User: Which surface of the target, a YwbE family protein from Fluviicola, does this nanobody cover?

Target: MKPERKDIKPGMIVLFIQKKHQSSGELTEGIVKSLLTSAPSHPHGIKIMTVDKLVGRVVEIVDSEVD

Starting nanobody: QVQLVESGGGLVQPGGSLRLSCAASGSDFRSSSMGWYRQAPGKQRELVAHIFSKTVTIYADSVKGRFTISRDNAKNTVYLQMNSLKPEDTAVYYCNERPRTWSTVISPRDEGYGSWGQGTQVTVSS

A model of the two together, with the target as the first chain:
């Protein structure tokens, strides 16, 4: 099950799938800056923006040891 | 600035085991994801295993079930335990470090980027 909105906080390191990688399934690792959707869950994952301004949907939380 | 030193390579018979180590210096190890890549003569460098956290790892299909990547943050070291070795595993194995301050695509087709060690030779032969 993909992480829910309540589990994702700014500063967390996540694996996410960018829109351009939807068909390939390629993963990107990045640091969450903000959550872009308000729904508590989504079948494709919660949409986030990273600190370096990439956008994608979270598939896994990698490291909760942040800041 | 970041320096990575691999060790643990050698000559081993098919079916044998080796444990590679990669010691990191000059980086915030807990802020980095680490990987092992390998390159046989005349071939492209390929991902073997990547570790994002103690519990989040990716393996190449060719090594799943045989190789285990782990990290020891207290020692700034990443390990690759290689079991059931085959002649096809013969290659120079490189340690790779990627700082997490920038987003990074992780792909089995990718040659990787970031900081690299000088490599350690693994030879699997009778």
């Amino acid at each position: 099950m993909k992480p829910e909105r309540k589990d994702i906080k700014p500063g967390m390191i996540v694996l996410f799938i960018q829109k351009k990688h939807q068909s390939s399934g390629e993963l990107t690792e990045g640091i969450v800056k903000s959550l872009l959707t308000s729904a508590p869950s989504h079948p494709h994952g919660i949409k986030i923006m990273t600190v370096d301004k990439l956008v994608g949907r979270v598939v896994e939380i990698v490291d909760s040891e942040v800041d | 600035q970041v320096q990575l030193v691999e060790s643990g390579g050698g000559l081993v018979q098919p079916g044998g085991s080796l444990r590679l180590s990669c010691a990191a210096s000059g980086s915030d190890f807990r802020s980095s994801s680490m990987g092992w890549y390998r390159q046989a003569p005349g071939k492209q460098r390929e991902l073997v295993a990547h570790i994002f956290s103690k519990t989040v790892t990716i393996y190449a299909d060719s090594v799943k079930g045989r190789f285990t990547i782990s990290r020891d943050n207290a020692k700034n070291t990443v390990y690759l335990q290689m079991n059931s070795l085959k002649p096809e595993d013969t290659a120079v194995y490189y340690c790779n470090e990627r700082p997490r301050t920038w987003s990074t695509v992780i792909s089995p087709r990718d040659e990787g980027y970031g900081s690299w060690g000088q490599g350690t030779q693994v030879t699997v032969s009778s």

Model: It covers several strands and adjoining loops, where hydrophobic and acidic side chains mingle. Its CDR3 loop pairs with the backbone of target Leu27 and Glu29, while CDR2 rests against target Glu29 and Val62. Numbering is sequential along each chain. All structures and binding changes here are computed, with no confirmation by measurement.

User: In the binder's CDR3, Arg100 lies against target Ile13 and forms a salt bridge with Glu29, while Ser107 hydrogen-bonds to target Glu26. Is Arg100His with Ser107Asn predicted to be the better binder?

Model: No, it is predicted to be worse, and the starting design remains the current lead. No reliable binding arrangement emerges. Shorter, mostly neutral histidine may lose the salt bridge, but either change could be responsible.

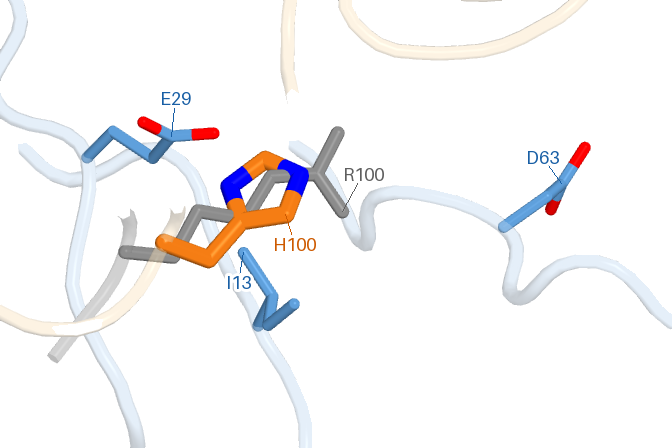
Arg100His near target Ile13, Glu29 and Asp63, with the old side chain gray, the new one orange and target residues blue. Dashes in these pictures mark polar contacts in a single prediction; the text goes by what most predictions agree on, which may be fewer bonds.

User: Phe52 in CDR2 rests on target Glu29, and Thr101 in CDR3 grazes target Val51. Do Phe52Leu and Thr101Ile make a stronger or weaker predicted binder?

Model: A weaker one, so both are dropped. Its placement is uncertain, leaving the cause open, though leucine may cover less surface than the ring.

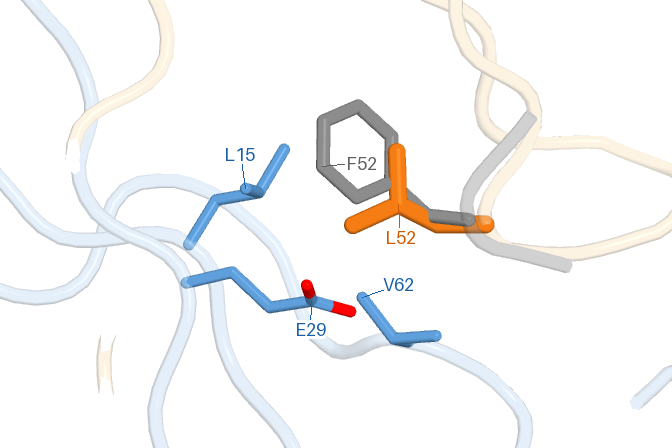
Phe52Leu beside target Leu15, Glu29 and Val62.

User: Ser53 in CDR2 touches target Val62, Ile58 has no stable contact, and Thr104 in CDR3 pairs with target Glu29 through their backbones. What do Ser53Asn, Ile58Tyr and Thr104Ala do to predicted affinity?

Model: It holds about steady, and the current lead stays. Asn53 hydrogen-bonds to target Asp63, Tyr58 finds no partner, and binder Arg109 loses its salt bridge with target Glu26. Ala104 keeps the backbone bond, which needs no particular side chain. Gains and losses may cancel.

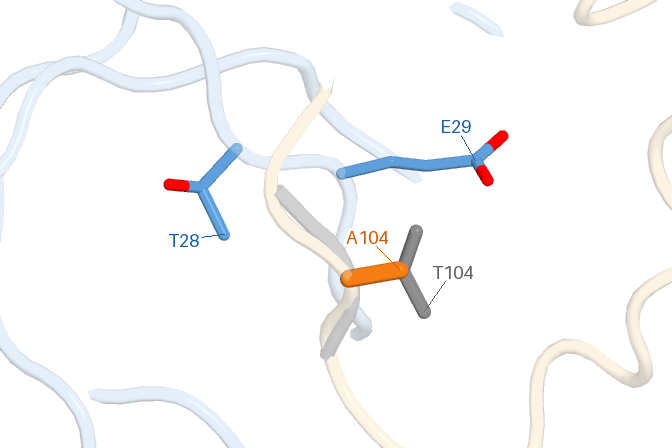
Thr104Ala beside target Thr28 and Glu29.

User: Ser103 in CDR3 hydrogen-bonds to target Asp52 and touches Leu54. Does Ser103Val, with Arg100Tyr at the Ile13 and Glu29 contact, reduce the predicted hold?

Model: Yes, so neither is kept. The complex cannot be modelled with confidence. Valine lacks serine's hydroxyl and tyrosine lacks arginine's charge, but their effects cannot be separated.

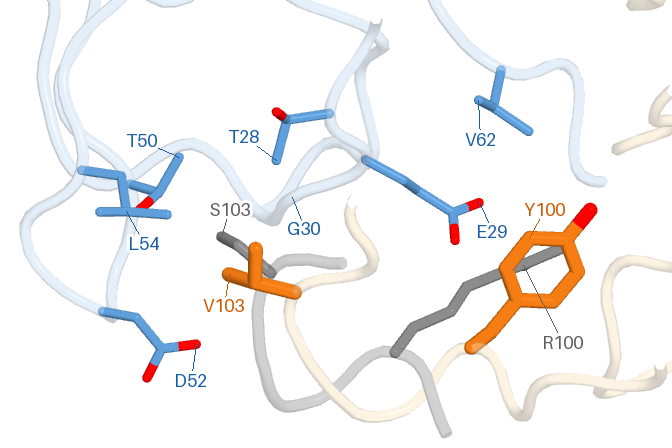
Ser103Val and Arg100Tyr near target Glu29, Thr50, Asp52 and Leu54.

User: Ser33 in CDR1 brushes target Glu29, and Val56 in CDR2 sits on target Val62. Is the target expected to be bound less tightly after Ser33Gly and Val56Leu?

Model: Yes, less tightly, and the pair is dropped. No dependable structure shows why. Glycine might loosen CDR1, but that is conjecture.

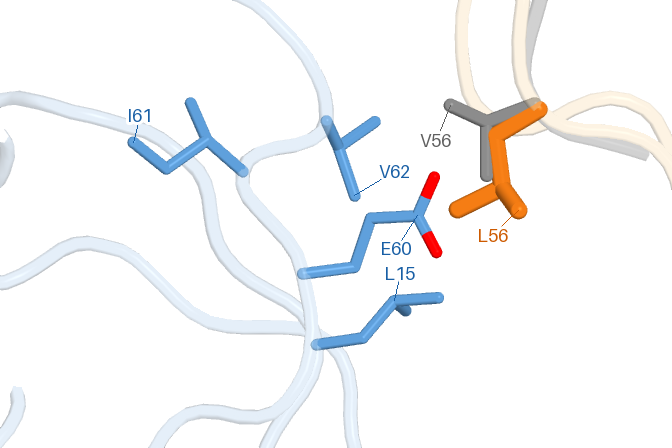
Val56Leu, overlaid on the earlier design's pose, near target Leu15, Glu60 and Val62.

User: Arg100Phe alone replaces the arginine touching target Ile13 and Glu29. Keep or toss, going by predicted binding?

Model: Keep. Predicted binding improves greatly, making this the current lead. Phe100 lies across target Ile13, Glu29 and Ile31. Binder Ser53 gains contact with target Glu65, while Arg109 loses its salt bridge. A flat, nonpolar ring apparently suits the two isoleucines well enough to outweigh the lost charge pairs. The earlier histidine and tyrosine are more polar, though each came with another change.

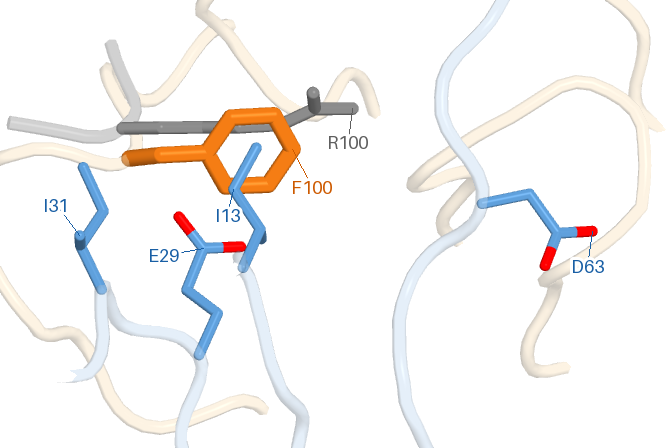
Arg100Phe against target Ile13, Glu29 and Ile31.

User: In the current lead, Thr104 bonds to the backbone of target Glu29, and neighboring Val105 touches target His21 and Glu26. Is Thr104Ser with Val105Thr predicted to bind better?

Model: Yes, plainly better, and both are carried forward. Ser104 preserves the backbone bond. Thr105 stays against His21 and hydrogen-bonds to target Thr28, while binder Ser103 gains a bond to the Glu29 backbone. Threonine adds a hydroxyl to valine's shape, which probably helps, although Ser104 may contribute.

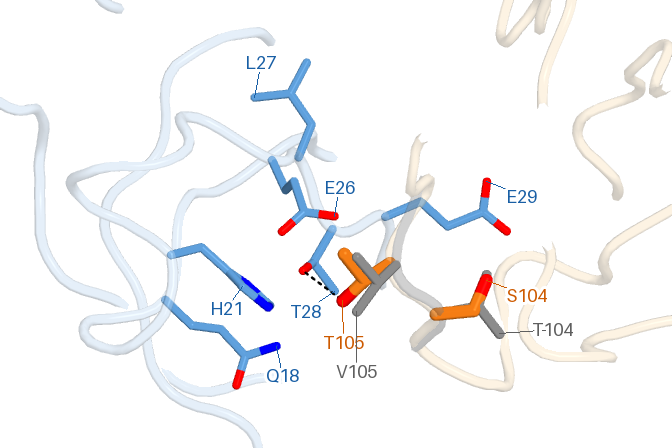
Val105Thr and Thr104Ser near target His21, Thr28 and Glu29.

User: Val56 now touches target Glu60. In CDR3, Trp102 grazes target Asp52 and Arg109 has no lasting contact. Do Val56Leu, Trp102Lys and Arg109Asn give a stronger or weaker predicted binder?

Model: A stronger one, which becomes the current lead. Leu56 reaches target Leu15, Glu60 and Val62, while Lys102 only skims Asp52 and Asn109 stays free. Leucine's longer reach into a hydrophobic patch is a plausible reason, though untested alone. Its earlier setback may reflect Ser33Gly or the different background.

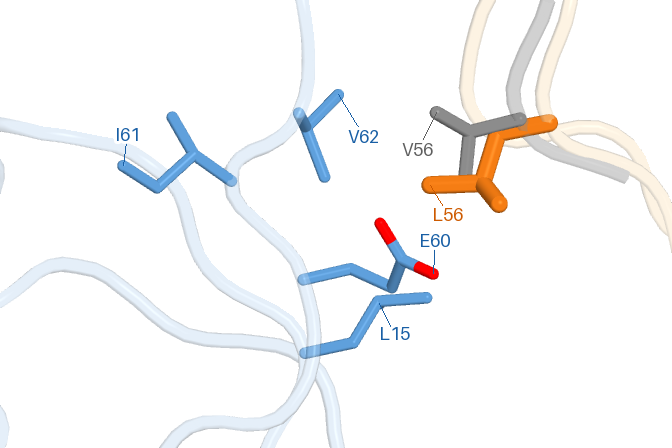
Val56Leu beside target Leu15, Glu60 and Val62.

User: Leu56Val, Phe100Arg and Thr105Val restore starting residues at the contacts with target Leu15, the isoleucines and Thr28, respectively. What happens to predicted affinity?

Model: It falls sharply, so the current lead stands. Val56 touches only Glu60, Arg100 regains its salt bridge but misses Ile31, and Val105 cannot bond to Thr28. Binder Thr101 also loses target Ile31, and Ser103 loses the Glu29 backbone. The salt bridge seems poor compensation for all this.

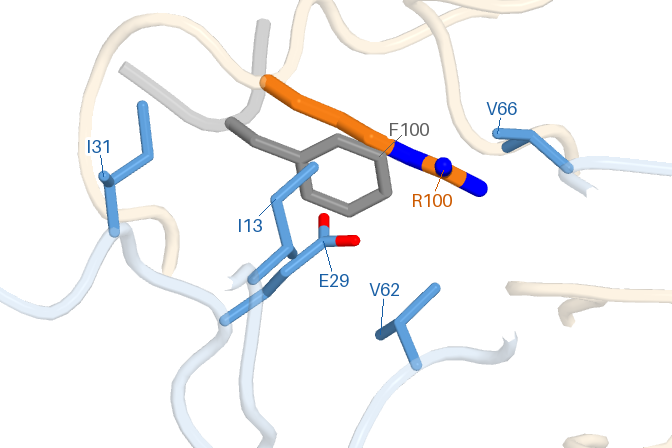
Phe100Arg near target Ile13, Glu29 and Ile31.

User: Phe52 now covers target Leu15, Glu29 and Val62, Ser53 skims target Val62 and Asp63, and Thr105 bonds to target Thr28. Do Phe52Trp, Ser53Tyr and Thr105Ile reduce the predicted hold?

Model: Yes, greatly, and none is kept. Trp52 retains Leu15 and Val62 and hydrogen-bonds to Glu29, while Tyr53 only brushes target Asp63 and Ser64. Ile105 keeps target His21 but loses the Thr28 bond. The same Thr101 and Ser103 contacts vanish as in the previous design, suggesting that Thr105's hydroxyl helps seat the loop.

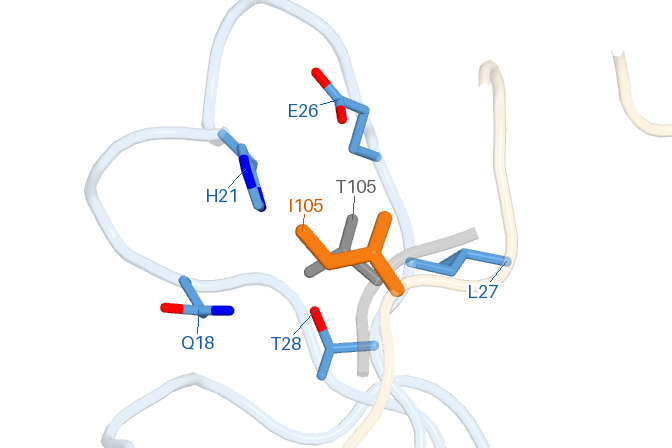
Thr105Ile near target His21, Glu26 and Thr28.

User: In CDR3, Phe100 covers the target's isoleucines, Ile106 pairs with the backbone of target Leu27, and Pro108 rests on target Glu26. Is looser binding expected after Phe100Leu, Ile106Thr and Pro108Val?

Model: Yes, much looser, so all are dropped. The binder has no trustworthy placement. Losing the ring's breadth or proline's rigidity could matter, but neither is isolated.

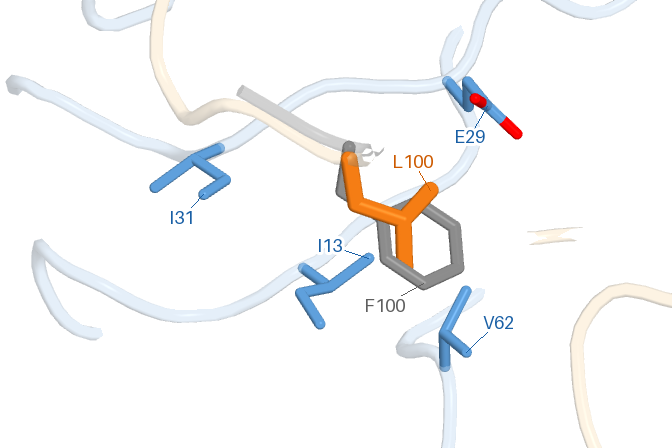
Phe100Leu, overlaid on the earlier design's pose, near target Ile13, Glu29 and Ile31.

User: Asp110 in CDR3 makes no consistent target contact. On predicted binding, is Asp110Gly one to keep or toss?

Model: Either, since predicted binding is about the same, and the current lead stays. Gly110 also makes no stable contact, so this position probably contributes little.

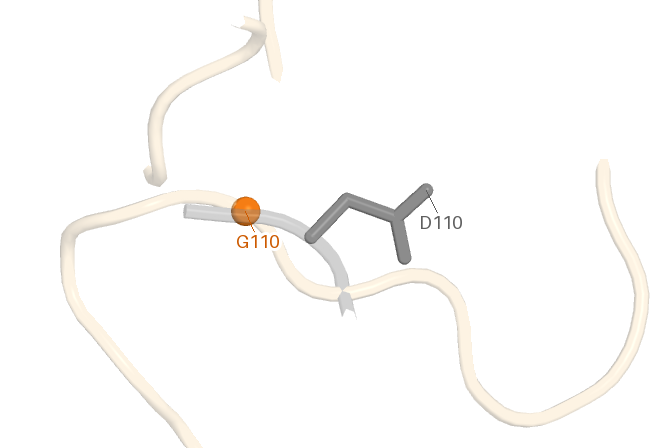
Asp110Gly, with no target residue close enough to draw.

User: Tyr113 in CDR3 has no regular target partner. Is Tyr113Asp predicted to be the better binder?

Model: No, it is predicted to be comparable and is not adopted. Asp113 also stays clear, presumably too far away for its charge to matter.

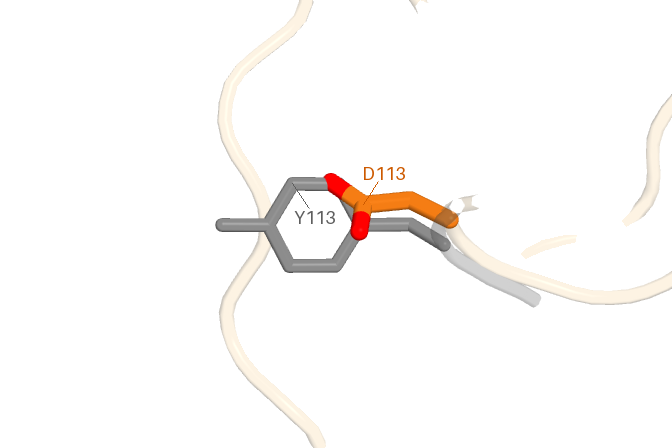
Tyr113Asp, with no target residue within drawing range.

User: Ser103 now hydrogen-bonds to target Thr50, Asp52 and the Glu29 backbone, and touches Leu54. Is Ser103Asn a stronger or weaker predicted binder?

Model: A far weaker one, so serine stays. No convincing complex emerges, and this single change accounts for the drop. Asparagine can hydrogen-bond too, so the site probably requires serine's small size and precise hydroxyl placement.

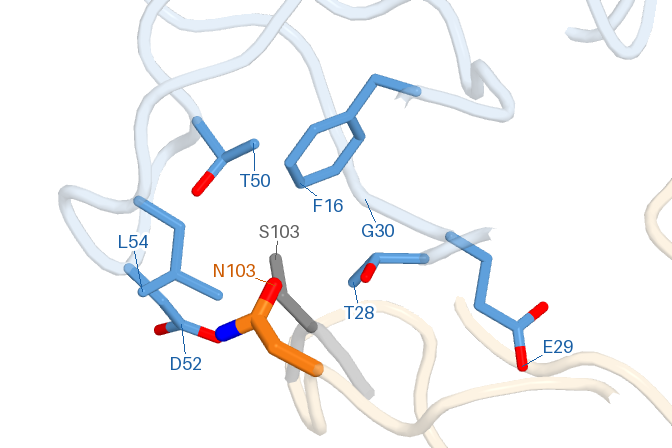
Ser103Asn among target Glu29, Thr50, Asp52 and Leu54.

User: Arg30 in CDR1 has no stable contact, Ser53 skims target Val62 and Asp63, and Arg98 in CDR3 grazes target Glu29. What do Arg30Gln, Ser53Arg and Arg98Asp do to predicted affinity?

Model: They lower it greatly and are discarded. The binding geometry is unresolved. Asp98 might repel Glu29, but such faint original contacts explain little.

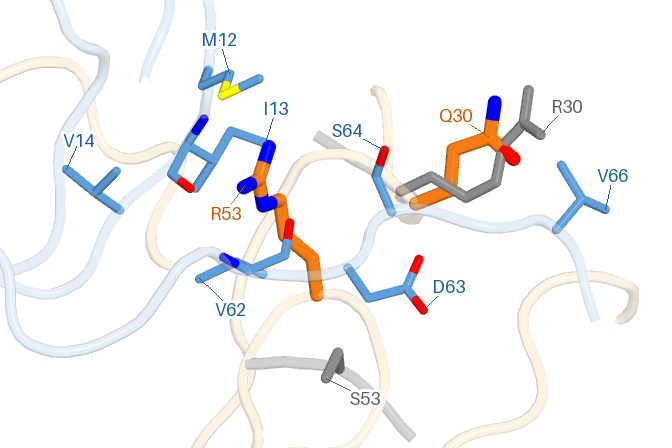
Ser53Arg and Arg30Gln, overlaid on the earlier design's pose, near target Ile13, Val62 and Asp63.

User: Ser53 sits at the edge of target Val62, Phe100 on the isoleucines, and Thr105 against target His21 and Thr28. Do Ser53Tyr, Phe100Trp and Thr105Val reduce the predicted hold?

Model: Yes, severely, and the current lead remains. The model settles on no clear arrangement. Valine again removes the hydroxyl at 105, and the larger rings may crowd the interface, but the blame cannot be divided.

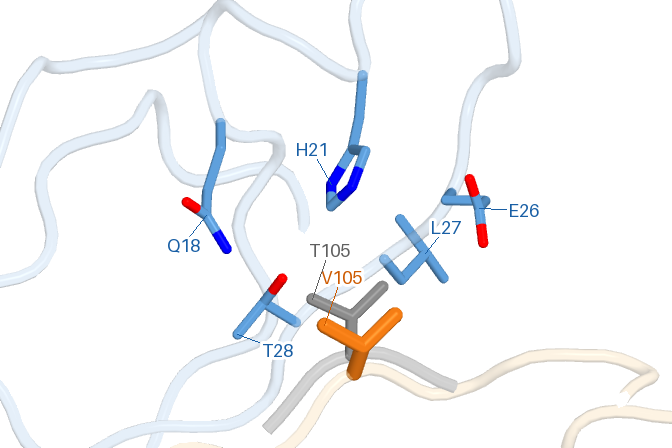
Thr105Val near target His21, Glu26 and Thr28.

User: Ser103 bonds to target Glu29, Thr50 and Asp52, Ser104 to the Glu29 backbone, and Ser107 to target Glu26. Is the target expected to be bound less tightly after Ser103Ile, Ser104Lys and Ser107Tyr?

Model: Yes, far less tightly, so all three serines stay. The contacts cannot be modelled reliably. Isoleucine fits the pattern of larger residues faring badly at 103, though the other changes may also hurt.

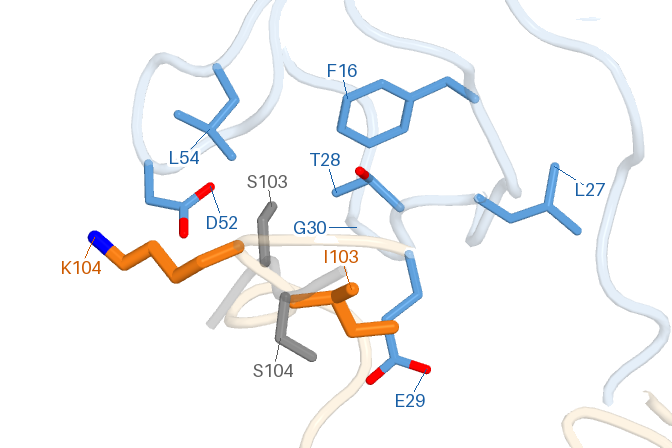
Ser103Ile and Ser104Lys, overlaid on the earlier design's pose, near target Glu29, Asp52 and Leu54.

User: Which design is best overall, and what does this target want from a binder?

Model: The best carries Val56Leu, Arg100Phe, Trp102Lys, Thr104Ser, Val105Thr and Arg109Asn. It is predicted to bind far better than the start, with a confidently modelled interface.

Its sequence is: QVQLVESGGGLVQPGGSLRLSCAASGSDFRSSSMGWYRQAPGKQRELVAHIFSKTLTIYADSVKGRFTISRDNAKNTVYLQMNSLKPEDTAVYYCNERPFTKSSTISPNDEGYGSWGQGTQVTVSS

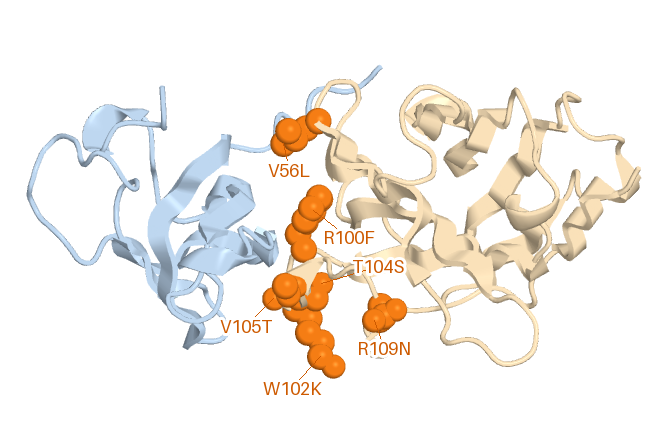
The whole final complex, with the target pale blue, the binder pale orange and changed side chains as orange spheres.

The predictions favor a CDR3 whose backbone at 104 and 106 pairs with target Glu29 and Leu27. The firmest side-chain preferences, each tested alone, are phenylalanine at 100, over target Ile13 and Ile31, and small serine at 103, bonding to target Glu29, Thr50 and Asp52.

Evidence from combined changes favors threonine at 105 for its bond to target Thr28, a small residue at 104, and Phe52 and Leu56 over target Leu15 and Val62. Ser107 and Pro108 meet target Glu26, while binder positions 110 and 113 appear tolerant.

The predictions argue against enlarging 103, removing the hydroxyl at 105, or trading the ring at 100 for a salt bridge, despite the acidic residues nearby.